The target is a DUF5655 domain-containing protein from Agathobaculum.

Target sequence: MPDFTNIDAMQFFDCRPRELALYQDFERKVCAACPDTHIRVQKTQITFANRHGFAFVSLPRRKVQQPTIVVSFGLSYRVDSPRIWVATEPYPNRWTHHMLVSDETQLDDELMGWIKEAAAFAAAK

Starting nanobody, numbered sequentially along the chain like the target: DVQLVESGGGLVQAGGSLRLSCAASGFTDNDYAMYWGRQAPGKGREWVSGIGWDGSNIAYASSVKGRFTISRDNAKNTLYLQMNNLKPEDTALYYCARFGGGPRRPHYWGQGTQVTVSS

Predicted complex (target, then binder):
């Protein structure tokens, strides 16, 4: 996997150094947990994919009180956790979860566990 | 003409300190974030630190947090990086970059200043 060190991510997080730092911690942990990951920086999101996209990073669309990124991931079930800001089911048994991340300690083993599940789910499609 | 010029690099023993400067000229405003990046031989470019336009929204890569301090002086259009407790793995070409300030992506960065840390 190319080490994306990260002019595109710096441009994505234009004027947002704190969000960039949170993103880079997330990227590092995802690539360690899911070695076959490809990353694509797009206009409004950064996509982590294997055969399919399994996790995403974006910026909050509404004003927030502190620098924050949105981490999103897809599972076949709904996670019942107060950490999940929004969860939607666009198709039966396909749940997209959104989590607000404003601090590095939120990028923990529980989140990485969900990300690994999302990667396995995407790889089996 | 827009220009970013880094200075303050050099050869230093491990544990030592250096202060890098990045002089910005040709910009007509101050509403842009500034960054330090680095590139070691044979490696990709690595983000090091960033600072928002007003001196807030400061962040560091985990590899330098607690050792490096970013600051800016908008009156002098100058960005700084104070590097303490330098390690051999900090050896790299250090460059500053401007991002933000408009609808176009910024693509300004300097030519860089070499920092070499001997063991």
């Amino acid at each position: 996997m190319p080490d994306f060190t990260n002019i595109d991510a710096m441009q994505f997080f234009d004027c947002r150094p704190r969000e960039l730092a949170l993103y880079q911690d997330f990227e590092r942990k995802v690539c360690a947990a899911c070695p076959d990951t490809h990353i694509r920086v797009q206009k409004t999101q950064i996509t982590f994919a294997n055969r399919h996209g399994f996790a995403f990073v974006s910026l909050p669309r509404r004003k927030v009180q502190q620098p924050t990124i949105v981490v999103s991931f897809g599972l076949s079930y709904r996670v019942d956790s107060p950490r999940i800001w929004v969860a939607t089911e666009p198709y039966p048994n396909r749940w997209t979860h959104h989590m607000l991340v404003s601090d590095e300690t939120q990028l923990d083993d529980e989140l990485m566990g969900w990300i690994k599940e999302a990667a396995a789910f995407a790889a089996a499609k | 003409d827009v220009q970013l010029v880094e200075s303050g690099g050099g050869l230093v023993q491990a544990g030592g300190s250096l202060r890098l400067s990045c002089a910005a000229s040709g910009f007509t405003d101050n509403d842009y974030a500034m960054y330090w990046g680095r590139q070691a031989p044979g490696k990709g470019r690595e983000w090091v630190s960033g600072i928002g336009w007003d001196g807030s929204n400061i962040a560091y890569a985990s590899s330098v947090k607690g050792r490096f301090t970013i600051s800016r002086d908008n009156a002098k259009n100058t960005l700084y990086l104070q590097m303490n407790n330098l390690k051999p793995e900090d050896t790299a070409l250090y460059y500053c970059a401007r991002f933000g300030g408009g609808p176009r992506r910024p693509h300004y960065w300097g030519q860089g200043t070499q920092v070499t840390v001997s063991s």

All structures and outcomes here are computed predictions, not measurements, and real binding may differ.

Let's talk about H107L. It is predicted to help binding relative to the starting design. Position 107 lies in CDR3, the nanobody's third binding loop, where histidine makes no consistent contact with the target. Leucine rests against the target's Ile7, pairing one aliphatic side chain with another, which probably suits this spot better than a polar histidine ring does. Contacts also change farther away. The binder's Arg105 gains a backbone hydrogen bond to target Gln11 and a salt bridge with target Asp14, while Trp47, in the nanobody's framework, trades target Leu20 for Pro2. The benefit may therefore extend beyond the leucine itself. H107L is kept, and this mutant becomes the reference, the design against which new mutants are compared.

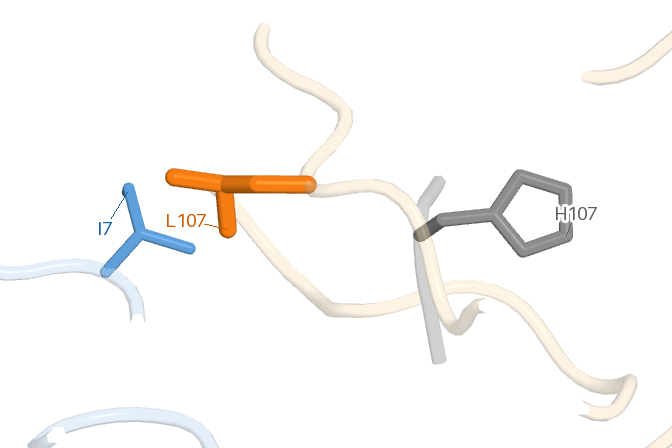
H107L beside target Ile7, with the old side chain in gray, the new one in orange and the target in blue. In every panel, a dashed line is a polar contact in that particular model; the text goes by what most predictions agree on, which may be fewer bonds.

The sequence containing G52D is predicted to bind the target more tightly than the reference. Gly52, in the binder's CDR2, has no side chain and only grazes target Pro17. Aspartate reaches far enough to lie against target Cys15. Nearby, the binder's Ala33 and Tyr35 lose their packing against Pro17, and Tyr35 gains a hydrogen bond to target Asp14. Notice that the new carboxylate forms no salt bridge, so the gain more plausibly comes from filling space and settling the neighbors than from adding charge. G52D joins H107L in the reference.

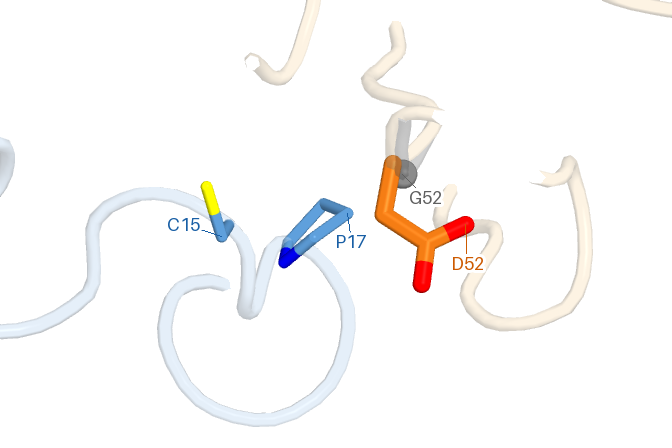
G52D with target residues Cys15 and Pro17.

When Y32S is modeled, the complex with the target is destabilized. The direct contacts do not explain this, since tyrosine and serine at this CDR1 position both merely brush target Cys15. The losses appear elsewhere: binder Ala33 comes away from Cys15, and target Asp14 loses both its hydrogen bond from binder Tyr35 and its packing with binder Arg105. One reading is that the aromatic ring supports the loops that present these residues. A side chain can matter even when it has little contact with the target, and the reference keeps Tyr32.

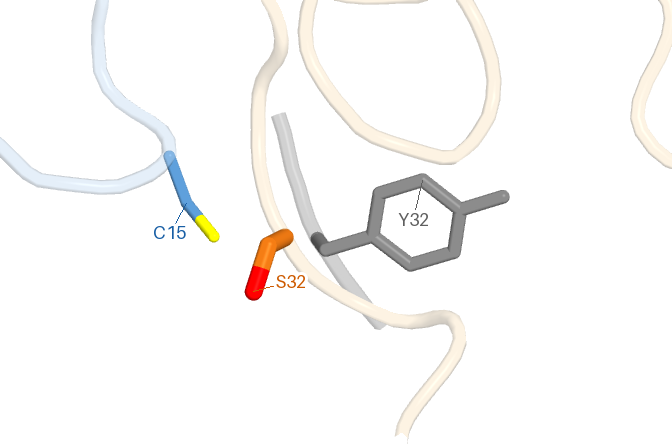
Y32S with target residue Cys15.

Now consider Y35K, which is expected to hurt binding severely. In the reference, Tyr35 of CDR1 forms a hydrogen bond with target Asp14. With lysine there, the nanobody cannot be placed on the target with confidence, so there are no new contacts to interpret. A positive charge near an aspartate can look attractive on paper. However, tyrosine holds its hydroxyl on a rigid ring, whereas lysine is flexible and costly to strip of water, which may make it a poor fit within this interface. Tyr35 stays.

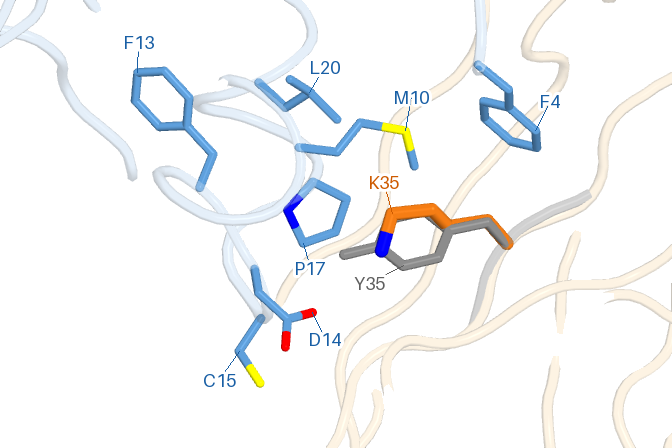
Y35K laid onto the reference pose, among target residues including Met10, Phe13, Asp14, Cys15 and Pro17.

The sequence containing N57Y is predicted to bind far more loosely. Asn57, in the binder's CDR2, fits against target Arg16 and Pro17 and hydrogen bonds to the backbone of Arg18 and to Glu19. Its short amide can both donate and accept hydrogen bonds, a useful property where a target loop runs into a helix. The tyrosine mutant yields no reliable arrangement of the two proteins. Its ring is probably too large for the site, with a hydroxyl too far out to stand in for the amide. The reference is unchanged.

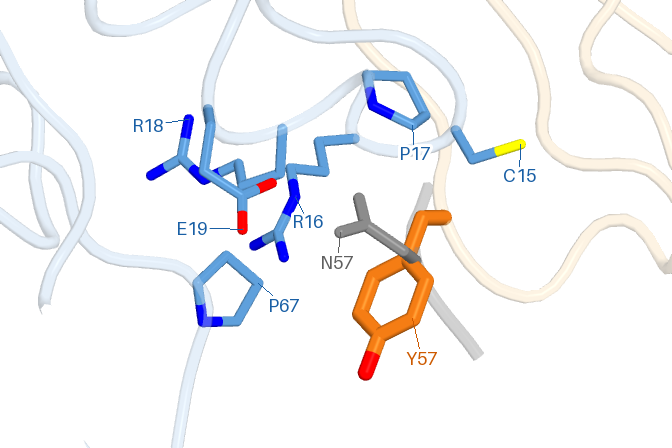
N57Y with the target stretch from Cys15 to Glu19 and target Pro67.

When N57D is modeled, the complex is greatly destabilized. Again no dependable bound structure emerges to compare with the fit of binder Asn57 along target Arg16 to Glu19. Aspartate is almost the same size and shape as asparagine, so bulk cannot be the whole story at this position. It lacks the amide's hydrogen bond donor and would bring a negative charge close to target Glu19, and either could account for the result. Asn57 is retained.

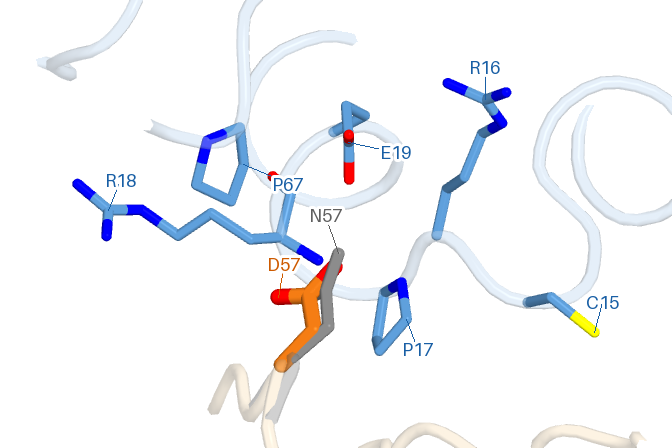
N57D with target residues including Arg16, Pro17, Arg18 and Glu19.

Let's turn to F99Y. It is predicted to hurt binding badly. Phe99, in the binder's CDR3, lies across target Ile7, Met10 and Gln11, on one face of a helix, and also meets Asp14 just beyond it. Tyrosine keeps the packing with Met10, Gln11 and Asp14 and even adds hydrogen bonds to the backbone of Met10 and Gln11. But the Ile7 contact disappears, as does the bond between binder Tyr35 and target Asp14. The new hydrogen bonds apparently do not repay the cost of burying a hydroxyl and disturbing the nonpolar fit. Phe99 remains in the reference.

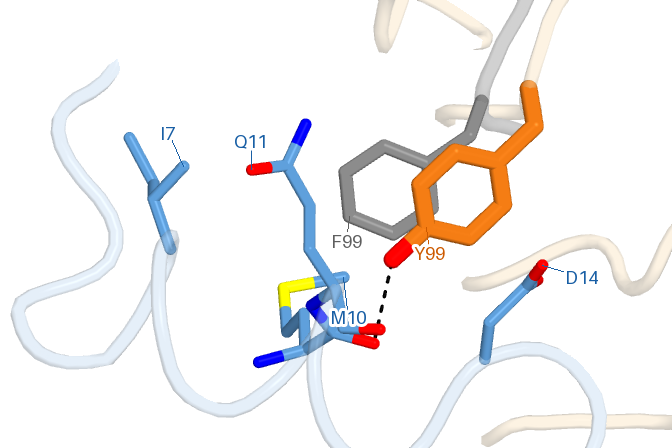
F99Y with target residues Ile7, Met10, Gln11 and Asp14.

The sequence containing L107V is expected to hold the target more loosely. Valine is hydrophobic too, but it is shorter and only skims target Ile7, where leucine makes firm contact. Binder Tyr35 regains packing with target Pro17 but gives up its hydrogen bond to Asp14. In CDR3, Arg104 loses a backbone hydrogen bond to target Gln11, and Arg105 no longer lies against Asp14. Taken with the histidine comparison, this suggests that position 107 needs reach as well as nonpolar character. Leu107 stays.

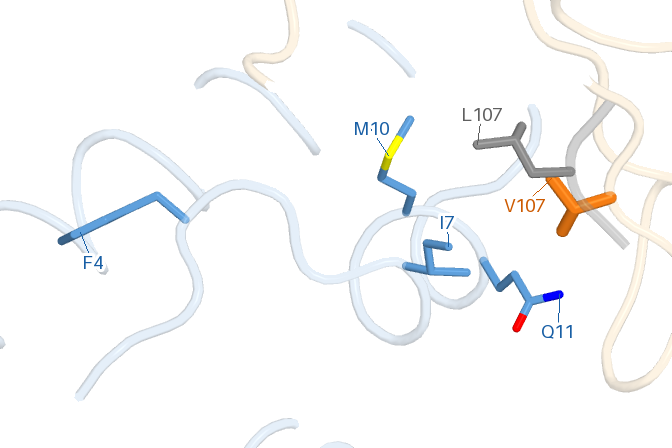
L107V with target residues Phe4, Ile7, Met10 and Gln11.

Modeling F99A gives a much less stable complex. Without the ring, this CDR3 position loses its hold on target Ile7, Met10 and Gln11, and the remaining methyl group makes only glancing contact with Asp14 and Cys15. The nanobody shifts on the target. Its Trp47 moves from target Phe4 to Met10, its Asn57 exchanges packing with Arg16 for Arg18, and its Gly101 gains a backbone hydrogen bond to Asp14 as Tyr35 loses its own bond there. Together with F99Y, this points to a large, wholly nonpolar ring as an anchor for the binding orientation. The mutation is not kept.

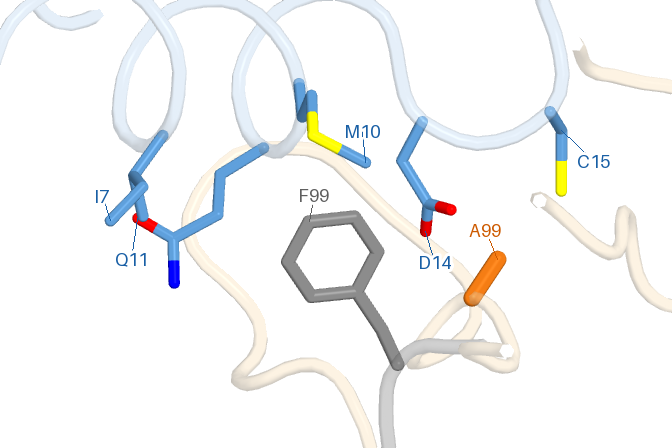
F99A with target residues Ile7, Met10, Gln11, Asp14 and Cys15.

Let's talk about R104H. It makes no appreciable difference to predicted binding. Arg104, in the binder's CDR3, hydrogen bonds to target Gln11 through its own backbone, and histidine does the same. A main-chain contact can survive a change of side chain, which likely explains the tolerance. Binder Trp47 loses its contact with target Phe4, at no evident cost. With no clear gain, the reference keeps Arg104.

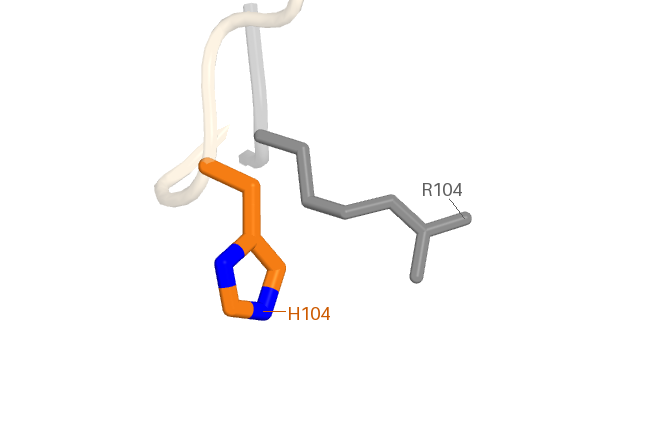
R104H in the binder, with no target residue close enough to be drawn.

The sequence containing D52T is predicted to bind the target more tightly. Threonine sits against target Cys15 just as aspartate does, and nothing is gained or lost elsewhere, so the contacts alone do not account for the improvement. A reasonable inference from glycine, aspartate and threonine together is that this CDR2 position benefits from a side chain that reaches Cys15, and benefits more if it is uncharged and offers a methyl group to the fairly nonpolar cysteine. Thr52 is carried forward with Leu107 as the new reference.

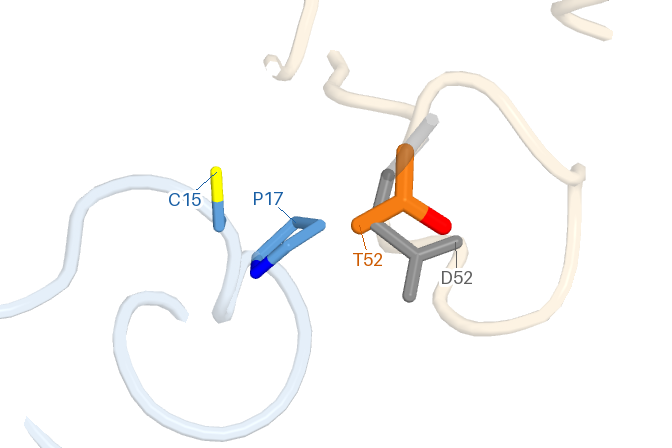
D52T with target residues Cys15 and Pro17.

When N57D is modeled on this new reference, the complex is again strongly destabilized. This time there is a structure to inspect. Binder Asp57 still touches target Pro17 and forms a salt bridge with Arg18, but it lacks asparagine's packing against Arg16 and its hydrogen bonds to the Arg18 backbone and Glu19. In the nanobody's framework, Trp47 gains contact with target Met10, while Arg45 loses packing with target Phe4. The salt bridge seems a poor exchange for well-placed neutral hydrogen bonds, and Asn57 stays.

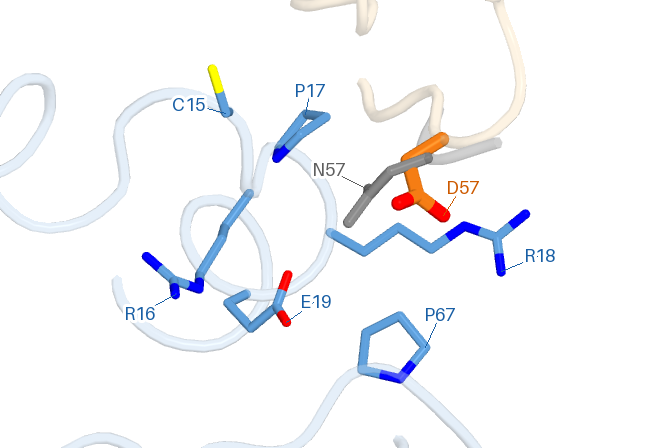
N57D in the Thr52 background, with target Cys15 to Glu19 and Pro67.

Let's revisit Y35K, now alongside Thr52. It is still predicted to hurt binding severely. In this reference, binder Tyr35 leans on target Met10 and hydrogen bonds to both Asp14 and the backbone of Cys15. The lysine mutant once more has no trustworthy placement on the target. Lysine presumably cannot supply the same combination of a flat packing surface and a hydroxyl that can donate and accept hydrogen bonds. The reference retains Tyr35.

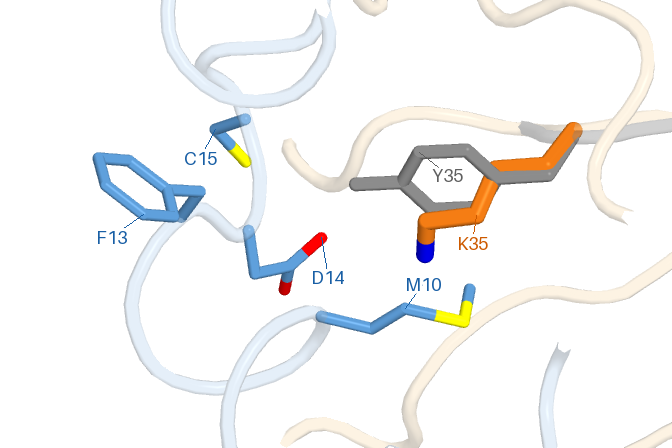
Y35K laid onto the pose of the Thr52 reference, with target Met10, Phe13, Asp14 and Cys15.

The sequence containing N57I is computed to bind much more loosely. Isoleucine at this CDR2 position packs against target Pro17 and Arg18, but it loses Arg16, and its hydrocarbon side chain cannot make asparagine's hydrogen bonds to the Arg18 backbone and Glu19. Aromatic, acidic and aliphatic replacements all fare poorly, which suggests that the site depends on the amide's particular hydrogen bonding pattern. The mutation is set aside.

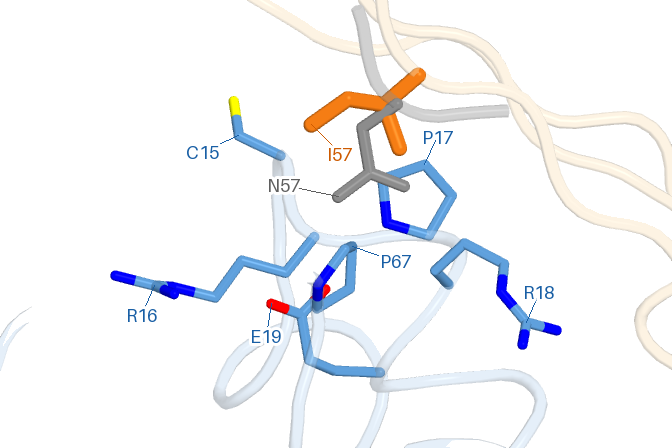
N57I with target residues including Arg16, Pro17, Arg18 and Glu19.

When A59Y is modeled, the complex is sharply destabilized. Ala59, in the binder's CDR2, tucks against target Pro17 and Arg18, whereas the tyrosine mutant gives no convincing bound arrangement. Where a methyl group already reaches the target, there is probably little room for an aromatic ring, and forcing one in could also lift the nearby binder Asn57 off its partners. Ala59 is kept.

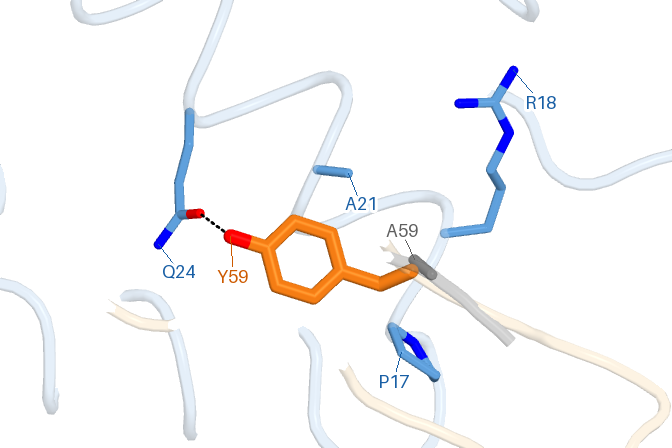
A59Y with target residues Pro17, Arg18, Ala21 and Gln24.

The best design of the series carries G52T+H107L relative to the start. It is predicted to bind far better than the starting nanobody, and its interface is modeled with confidence.

Final sequence: DVQLVESGGGLVQAGGSLRLSCAASGFTDNDYAMYWGRQAPGKGREWVSGITWDGSNIAYASSVKGRFTISRDNAKNTLYLQMNNLKPEDTALYYCARFGGGPRRPLYWGQGTQVTVSS

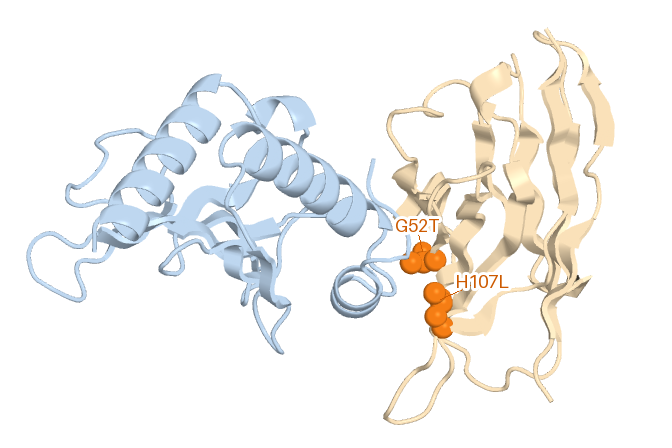
The whole final complex, with the target in pale blue, the binder in pale orange and the side chains of binder Thr52 and Leu107 as orange spheres.

The predictions favor a binder that covers the target's helical face at Ile7, Met10 and Gln11 with nonpolar side chains and meets the following stretch, Asp14 to Glu19, with close packing and precise hydrogen bonds. On the helix, that means phenylalanine at binder position 99 and an aliphatic residue with leucine's reach at 107. Tyrosine at 35 links target Met10 to Asp14 and Cys15, a small neutral side chain such as threonine at 52 suits Cys15, and asparagine at 57 engages Arg16 to Glu19. Alanine is preferred to a bulky ring at 59, and tyrosine to serine at 32, perhaps for loop support. Position 104 acts through its backbone and accepts either arginine or histidine.

Other contacts in the final model are not tested by mutation. They include salt bridges from binder Arg105 to target Asp14 and from binder Lys65 to target Glu104, and framework packing against target Met1, Phe4, Leu20 and Ala21. Among the changes tested, the predictions most strongly disfavor lysine at 35, a bulky ring at 59, replacing the amide at 57, and either removing the ring at 99 or adding a hydroxyl to it, even when the change offers a new hydrogen bond or salt bridge.